The starting design is an antibody Fv modelled against an HMA domain-containing protein from Planococcaceae. Its heavy chain (HC) spans a helix and the neighbouring strands of the target, while its light chain (LC) lies mainly over the strands. All structures and effects described here are a model's predictions, unverified by experiment.

Target sequence: MRKMTIFVTEAKSQRPIRELEDLLLKEPGVERALVNVADGEVKLELDETEIKESQIIRLIKEAGFHVE

Starting design: VH: QVQLVQSGAEVKKPGASVKVSCKASGYDFDTDMLNWMRQAPGQGLEWMGWIIPQVDKTKYADKFQGRVTFTLDTSISTAYMELSRLRSDDTAVYYCAREIKSIFAFGYWGQGTLVTVSS VL: DVVMTQSPLSLPVTLGQPASISCRSSQSYDPNDDFGGVHWYLQKPGQSPQLLIYKASNRFSGVPDRFSGSGSGTDFTLKISRVEAEDVGVYYCMQYSHGRATFGQGTKLEIK

Predicted structure:
Amino acid sequence: MRKMTIFVTEAKSQRPIRELEDLLLKEPGVERALVNVADGEVKLELDETEIKESQIIRLIKEAGFHVE
Amino acid sequence: QVQLVQSGAEVKKPGASVKVSCKASGYDFDTDMLNWMRQAPGQGLEWMGWIIPQVDKTKYADKFQGRVTFTLDTSISTAYMELSRLRSDDTAVYYCAREIKSIFAFGYWGQGTLVTVSS
Amino acid sequence: DVVMTQSPLSLPVTLGQPASISCRSSQSYDPNDDFGGVHWYLQKPGQSPQLLIYKASNRFSGVPDRFSGSGSGTDFTLKISRVEAEDVGVYYCMQYSHGRATFGQGTKLEIK
């Protein structure tokens, strides 16, 4: 397992956070996701045999979110 | 008030399957994971796995992989655990529990469902 | 799998006296890990388990302040400052990490 921390600009209210969680948790290799509404912090626990950090970044950006 | 209400006791023969239900109320069914545990008579607790209702994603303990299936009916806020190819050592009380997402601890438990497997 | 080892397995206690239960993990836990930890549950006779302490030291809602938890790394402790009759039951530690949970064997607390 590998841990990853990113900040997503839009992840500061209920609807964007739910959309982001759905997107991430559906991916094979994303074990857990924690979103802090106060600052848009997204902490992930990944199975690095199934998914890479760069794939996570691409997935988020392609869905229309902004990664800091 | 958070509640998890499980289906009633079951008596099964070896080789059969059992399906235990867990109906949730008092919280958003989609917000926290549900975990399944069992406890054989006079024994300790054993973790069986979890389901994320938000995305219908599961993880099973290795011991149960291939024999257990977790499912949902979100329209009635109910989770199910089905255990197949039952053996006498599957006799236990089965529990569902709500895992609180940011804590990873089981804050609320169902009342338990006794499953007895005997010939 | 992670192994959680409790001691003692049987704990007779005089009413009003302190009690201490230890739990040792086969893996180390970072106190800053957001994705897991060590938790404590009580199963009273004939009841479902109930959460007492989460992430080593945090009391769950409604848990009396005579219960406390401590520890880090591989060694964790649950303490009851003054045992009451309603504290009888089996105490379990549990670890959660990498999407998996493991319970200790349980410690049966009884009044002498």
């Amino acid at each position: 397992m590998r841990k990853m921390t990113i900040f997503v600009t839009e992840a500061k209210s209920q609807r964007p956070i739910r959309e982001l969680e759905d997107l991430l948790l559906k991916e094979p290799g994303v074990e857990r996701a924690l979103v802090n509404v106060a600052d848009g912090e997204v902490k992930l626990e990944l199975d690095e045999t199934e998914i890479k950090e760069s794939q996570i970044i691409r997935l988020i950006k392609e869905a229309g979110f902004h990664v800091e | 008030q958070v509640q998890l209400v499980q289906s009633g006791a079951e008596v099964k023969k070896p080789g059969a399957s059992v399906k235990v239900s867990c109906k949730a109320s008092g919280y958003d069914f989609d917000t926290d994971m549900l975990n399944w545990m069992r406890q054989a008579p006079g024994q300790g607790l054993e973790w069986m796995g979890w389901i994320i209702p938000q995305v219908d994603k599961t993880k099973y303990a290795d011991k149960f992989q291939g024999r257990v299936t977790f499912t949902l009916d979100t329209s009635i806020s109910t989770a199910y655990m089905e255990l197949s190819r039952l053996r006498s050592d599957d006799t236990a009380v089965y529990y569902c529990a709500r895992e609180i997402k940011s804590i990873f601890a089981f804050g609320y438990w169902g009342q338990g469902t006794l499953v007895t497997v005997s010939s | 799998d992670v192994v959680m080892t409790q001691s003692p397995l049987s704990l007779p206690v005089t009413l009003g006296q302190p009690a201490s239960i230890s739990c040792r993990s086969s893996q180390s836990y970072d106190p800053n890990d957001d994705f897991g930890g060590v938790h404590w549950y009580l199963q009273k006779p004939g009841q479902s388990p109930q959460l007492l302490i989460y992430k080593a030291s945090n009391r769950f809602s409604g848990v009396p302040d005579r219960f406390s938890g401590s520890g880090s790394g591989t060694d964790f402790t649950l303490k009851i400052s003054r045992v009451e009759a309603e504290d009888v039951g089996v105490y379990y530690c549990m670890q959660y990490s990498h999407g998996r949970a493991t319970f200790g064997q349980g410690t049966k607390l009884e009044i002498k």

Numbering is sequential along each chain. On the helix, HC D30 and HC K101 form salt bridges with target R18 and E21, respectively, and HC Q54 hydrogen-bonds to target E21 and D22. On the strands, HC K59 pairs with target E31 and HC E99 with target R32. LC F35 rests across the sheet, while LC D33 and LC D34 pair with target K3 and K43.

Each candidate is built on, and compared with, the best design so far, called the template.

## Candidate 1: HC 33

M to R at HC position 33 is a predicted improvement on the starting design. In CDR-H1, the methionine only packs against target R32. Arginine keeps that packing and reaches target E31, forming a salt bridge and a hydrogen bond to its backbone. These gains appear to outweigh the like charge of target R32 nearby. LC H98 also gains a hydrogen bond to target E45. This candidate becomes the template.

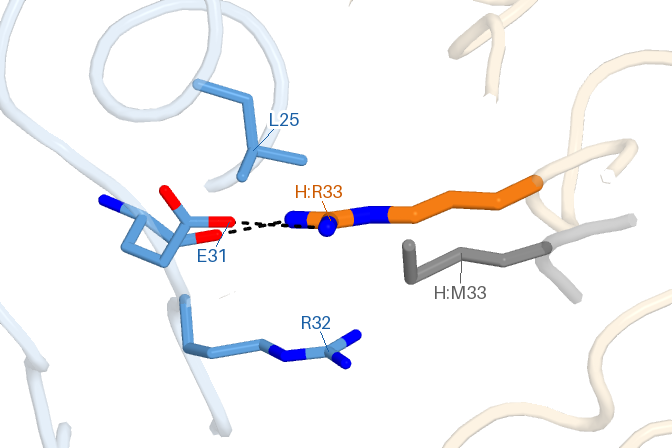
M to R at HC position 33, with the old side chain in gray, the new one in orange, and target L25, E31 and R32 in blue. These views use one predicted model apiece and draw its polar contacts as dashes; a bond that most other predictions lack is treated as absent in the text.

## Candidate 2: HC 104 and LC 33

When F to Q at HC position 104 and D to W at LC position 33 are applied, predicted binding stays about the same. In CDR-H3, glutamine keeps the phenylalanine's contact with target R32 but loses target L34. In CDR-L1, tryptophan replaces the salt bridge to target K3 with packing, and LC D34 takes over the charge pairing. That handover may cushion the change, though the separate effects are unknown. Neither substitution is kept.

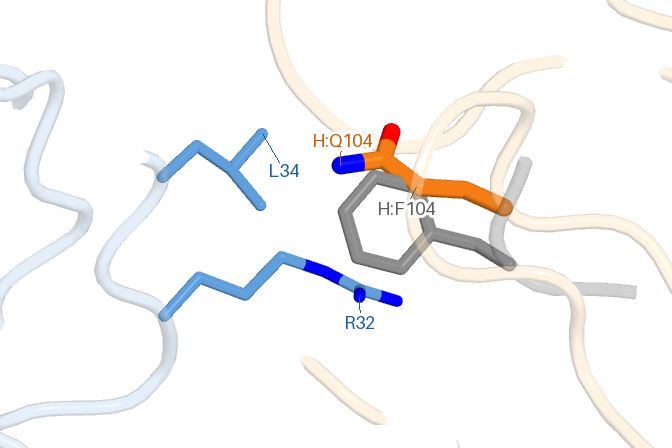
F to Q at HC position 104, beside target R32 and L34.

## Candidate 3: HC 33 and HC 59

For R to Y at HC position 33 with K to N at HC position 59, the model expects binding to fall sharply. Both original residues form salt bridges with target E31, and both replacements are neutral. Losing those charges is a plausible cause, but the model cannot place this candidate reliably, so its contacts are unknown. The template stands.

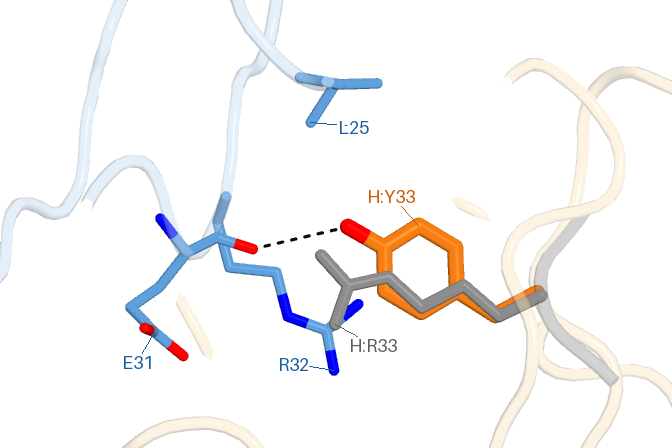
R to Y at HC position 33, with target L25, E31 and R32.

## Candidate 4: HC 33

With R to H at HC position 33, the binder is predicted to bind more weakly than the template. Histidine packs against target R32 and hydrogen-bonds to it, but the arginine's bonds to target E31 disappear, as does the bond from LC H98 to target E45. The shorter, mostly neutral side chain seems unable to serve the glutamate. Arginine stays.

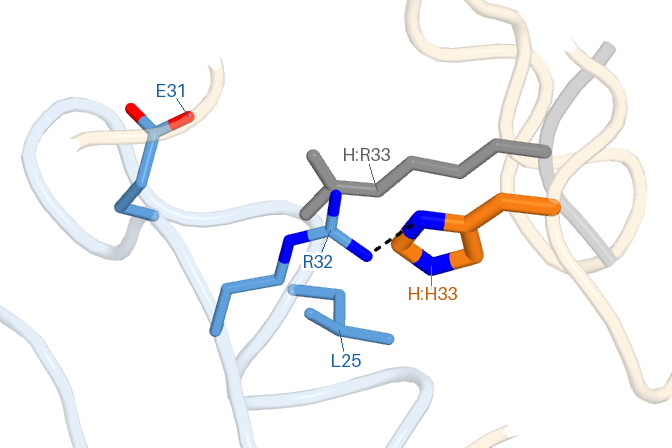
R to H at HC position 33, near target L25, E31 and R32.

## Candidate 5: HC 102

For binding to the target, S to Y at HC position 102 is computed to be beneficial. This CDR-H3 serine makes no lasting contact. Tyrosine lays its ring against target L34 and hydrogen-bonds to the backbone of target V35. Its greater reach probably puts an idle position to use on a hydrophobic part of the strand. The substitution joins the template.

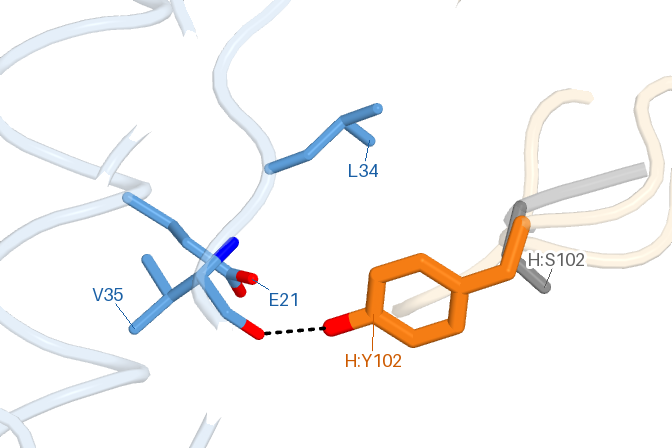
S to Y at HC position 102, with target E21, L34 and V35.

## Candidate 6: LC 35

Predicted binding after F to N at LC position 35 is much weaker. The CDR-L1 phenylalanine covers target K3, R32, L34, K43, L44 and E45, where even the charged side chains offer hydrocarbon stems for packing. Small, polar asparagine presumably cannot cover this surface, although no dependable bound structure emerges to confirm that. Phenylalanine is retained.

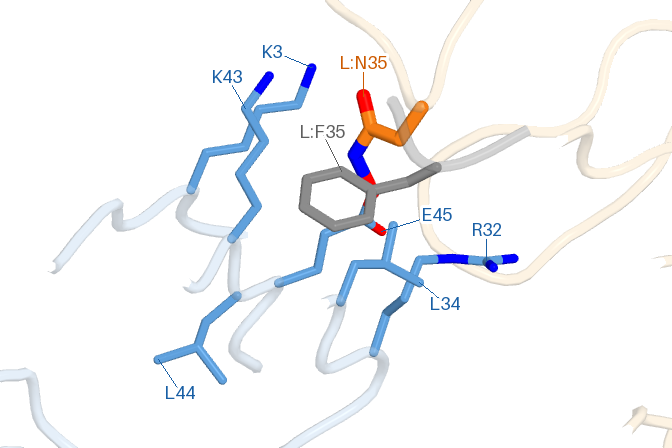
F to N at LC position 35, with target K3, R32, L34, K43, L44 and E45.

## Candidate 7: HC 33

R to D at HC position 33 is a large predicted regression from the template. Aspartate forms a salt bridge with target R32 but gives up target E31, and HC V55 loses its packing against target D22. The new pair may add little because target R32 already has HC E99 as a partner. The template is unchanged.

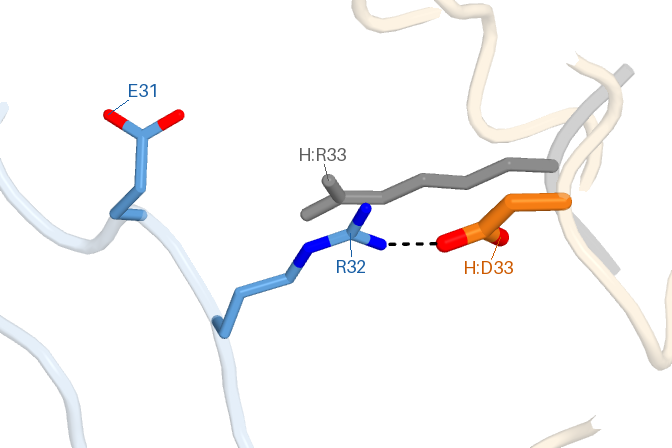
R to D at HC position 33, beside target E31 and R32.

## Candidate 8: HC 52 and LC 34

When I to L at HC position 52 and D to E at LC position 34 are applied, binding is expected to strengthen greatly. In CDR-H2, isoleucine has no stable contact, and leucine only grazes target L25. In CDR-L1, glutamate packs and pairs with target K43 just as aspartate does.

Elsewhere, LC F35 gains a backbone hydrogen bond to target R32, while HC R33 stops packing against that residue and HC Y102 loses its bond to target V35. The loops may settle more favorably, but these contacts do not explain so large a gain, and neither substitution can be credited alone. Both enter the template.

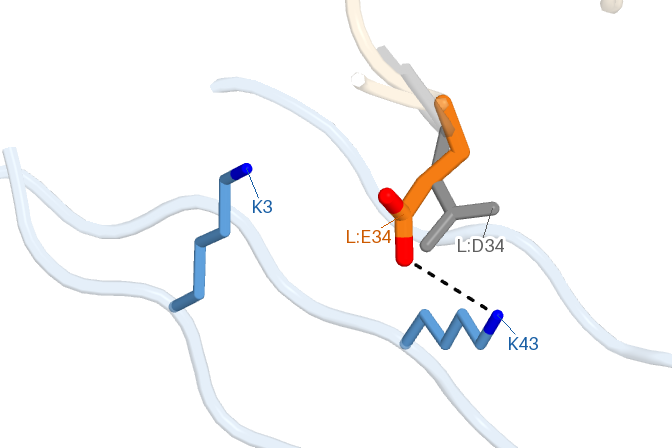
D to E at LC position 34, near target K3 and K43.

## Candidate 9: LC 96

For Y to F at LC position 96, the model expects binding to fall. Either ring only brushes target R32. Without the hydroxyl, however, LC H98 loses its hydrogen bond to target E45, and LC G99 its backbone bond to target E31. Tyrosine may therefore help position the rest of CDR-L3, and it stays in the template.

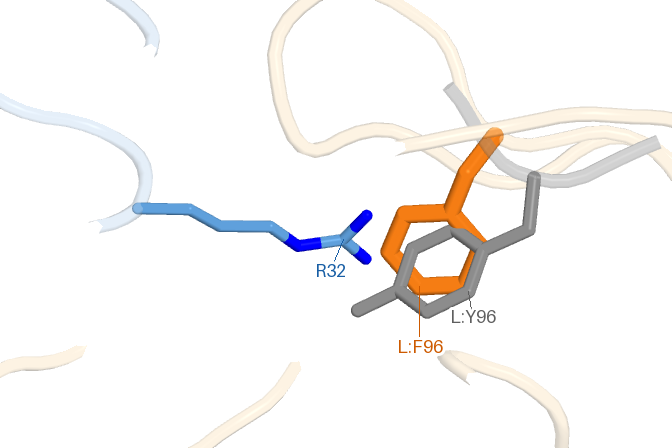
Y to F at LC position 96, beside target R32.

## Candidate 10: HC 54

With Q to R at HC position 54, the modelled binder holds the target more weakly than the template does. The CDR-H2 glutamine packs against target R18 and hydrogen-bonds to target E21 and D22. Arginine turns those bonds into salt bridges and bonds to the backbone of target R18, but also brings its charge close to that residue's own. Repulsion, along with the lost backbone bond from LC F35 to target R32, may outweigh the gains. Glutamine stays.

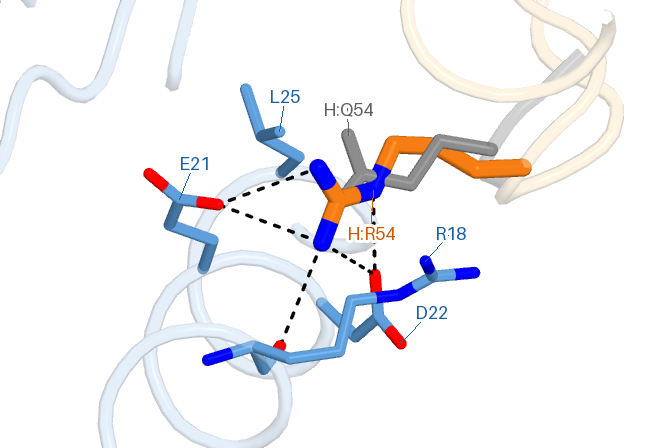
Q to R at HC position 54, with target R18, E21, D22 and L25.

## Candidate 11: HC 54 and LC 98

For predicted binding, Q to Y at HC position 54 with H to W at LC position 98 is strongly detrimental. Tyrosine rests against target D22 without the glutamine's hydrogen bonds, and the salt bridge to target R18 passes from HC D30 to HC D28. Tryptophan spreads over target M1, R2, K3 and E45 but lacks the histidine's hydrogen bond to the last of these. Bulk seems a poor exchange for polar bonds, though the blame cannot be divided. Neither is kept.

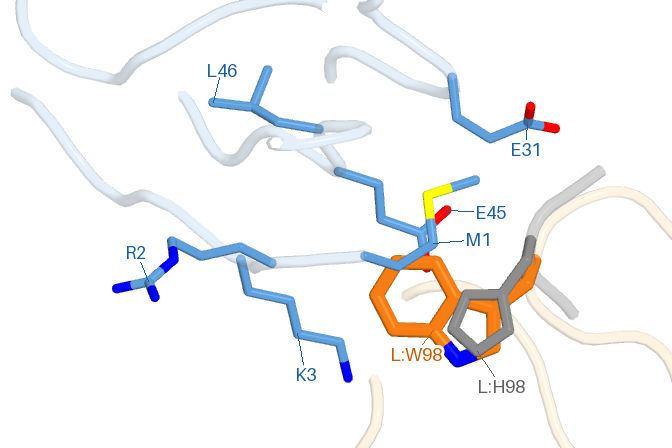
H to W at LC position 98, with target M1, R2, K3 and E45.

## Candidate 12: LC 35

Computed binding after F to L at LC position 35 is much weaker. Leucine still touches target K3, L34 and E45 but loses target R32, K43 and L44. HC Y102 regains its bond to target V35, while LC E34 comes near the like charge of target E41. Taken with the asparagine result, this suggests that the site needs a broad ring and that hydrophobicity alone is insufficient. The template stands.

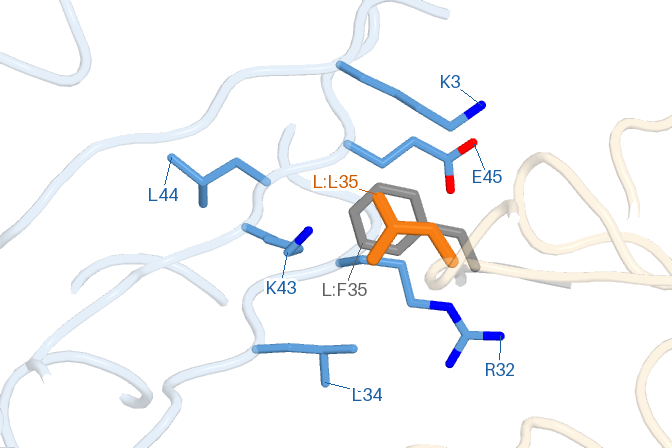
F to L at LC position 35, among target K3, R32, L34, K43, L44 and E45.

## Candidate 13: LC 99

G to N at LC position 99 is a large step down from the template in the model. Glycine makes a backbone hydrogen bond to target E31. Asparagine both bonds to and packs against that glutamate, and LC Y96 gains packing against target R32, but the salt bridge from HC R33 to target E31 breaks. The added side chain probably disturbs a more valuable interaction. Glycine is retained.

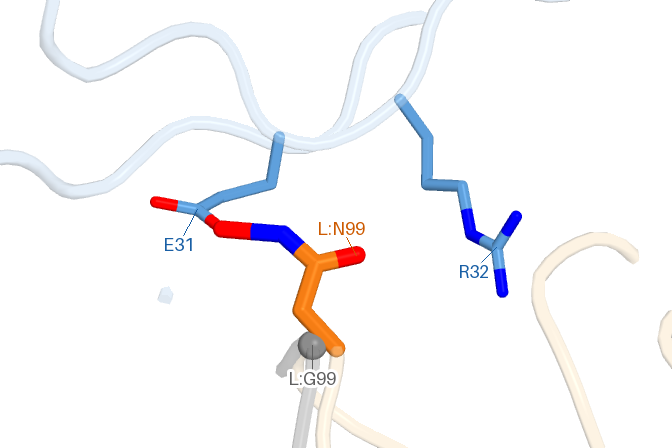
G to N at LC position 99, beside target E31 and R32.

## Candidate 14: HC 33

When R to Q at HC position 33 is applied, binding is expected to weaken greatly. Glutamine hydrogen-bonds to target R32 instead of engaging target E31, and LC F35 and LC G99 lose their backbone bonds. New contacts from HC Y102 to target V35 and from LC Y96 to target R32 apparently do not compensate. Polarity without positive charge seems inadequate here, and arginine stays.

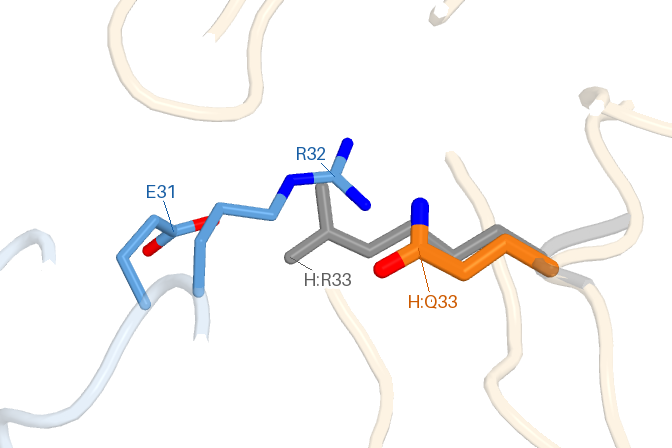
R to Q at HC position 33, with target E31 and R32.

## Candidate 15: LC 98

For H to I at LC position 98, the model expects binding to drop. Histidine packs against target M1 and hydrogen-bonds to target E45. Isoleucine instead touches target D47 and holds target E45 through a backbone bond. Target E31 loses both its salt bridge with HC R33 and its bond with LC G99, which suggests that the branched side chain shifts CDR-L3. The substitution is not kept.

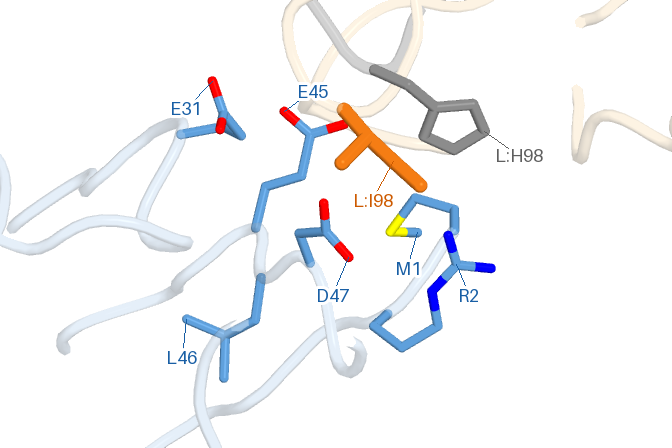
H to I at LC position 98, near target M1, E31, E45 and D47.

## Candidate 16: LC 98

With H to Y at LC position 98, the binder is predicted to bind less tightly than the template. Tyrosine keeps the contact with target M1 but only packs against target E45, with no hydrogen bond. Histidine's compact ring probably places a polar group where the larger one cannot. The template is unchanged.

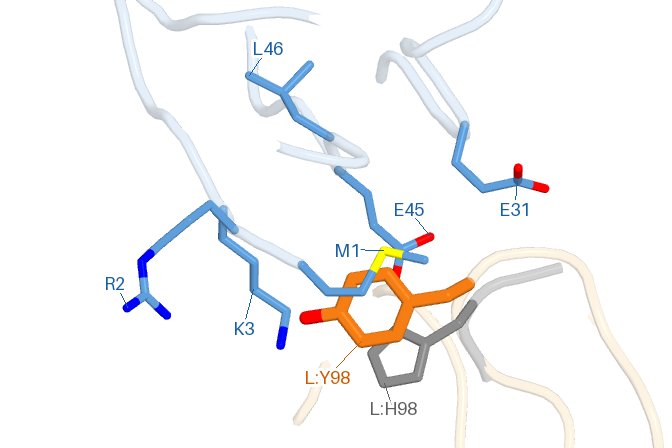
H to Y at LC position 98, with target M1, R2, K3 and E45.

## The best design and what the target favors

Candidate 8 ranks highest, with predicted binding far better than the starting design's and a confidently modelled interface. It carries M to R at HC position 33, I to L at HC position 52, S to Y at HC position 102 and D to E at LC position 34.

Final design: VH: QVQLVQSGAEVKKPGASVKVSCKASGYDFDTDRLNWMRQAPGQGLEWMGWILPQVDKTKYADKFQGRVTFTLDTSISTAYMELSRLRSDDTAVYYCAREIKYIFAFGYWGQGTLVTVSS VL: DVVMTQSPLSLPVTLGQPASISCRSSQSYDPNDEFGGVHWYLQKPGQSPQLLIYKASNRFSGVPDRFSGSGSGTDFTLKISRVEAEDVGVYYCMQYSHGRATFGQGTKLEIK

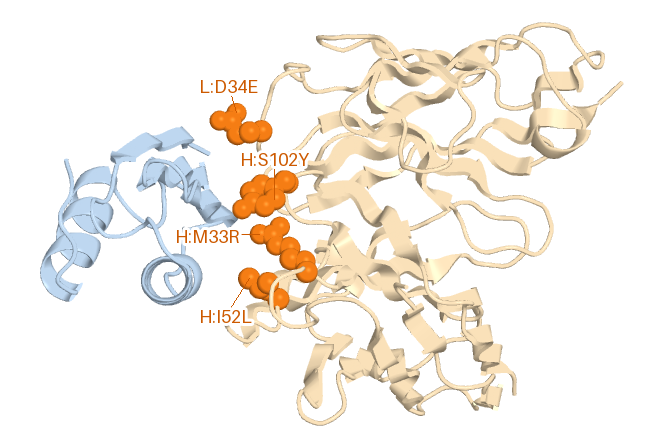
The whole final complex, with the target in pale blue, the binder in pale orange, and side chains that differ from the start as orange spheres.

On the strands, the predictions favor aromatic packing surrounded by matched charges. LC 35 calls for phenylalanine across the sheet, and HC 102 for tyrosine against target L34. HC 33 calls for a long, positive side chain that joins HC K59 at target E31, while HC E99 pairs with target R32. Glutamate at LC 34, facing target K43, and leucine at HC 52 are favored as a pair. HC 104 and LC 33 appear more tolerant, on the evidence of one joint substitution.

The predictions also favor well-placed hydrogen bonds: glutamine at HC 54 for the mixed charges of the helix, and histidine at LC 98 for target E45, with tyrosine at LC 96 and glycine at LC 99 alongside it. They argue against shrinking LC 35, removing or reversing the charge at HC 33, placing arginine at HC 54 beside target R18, crowding target E31, and trading hydrogen bonds for bulk.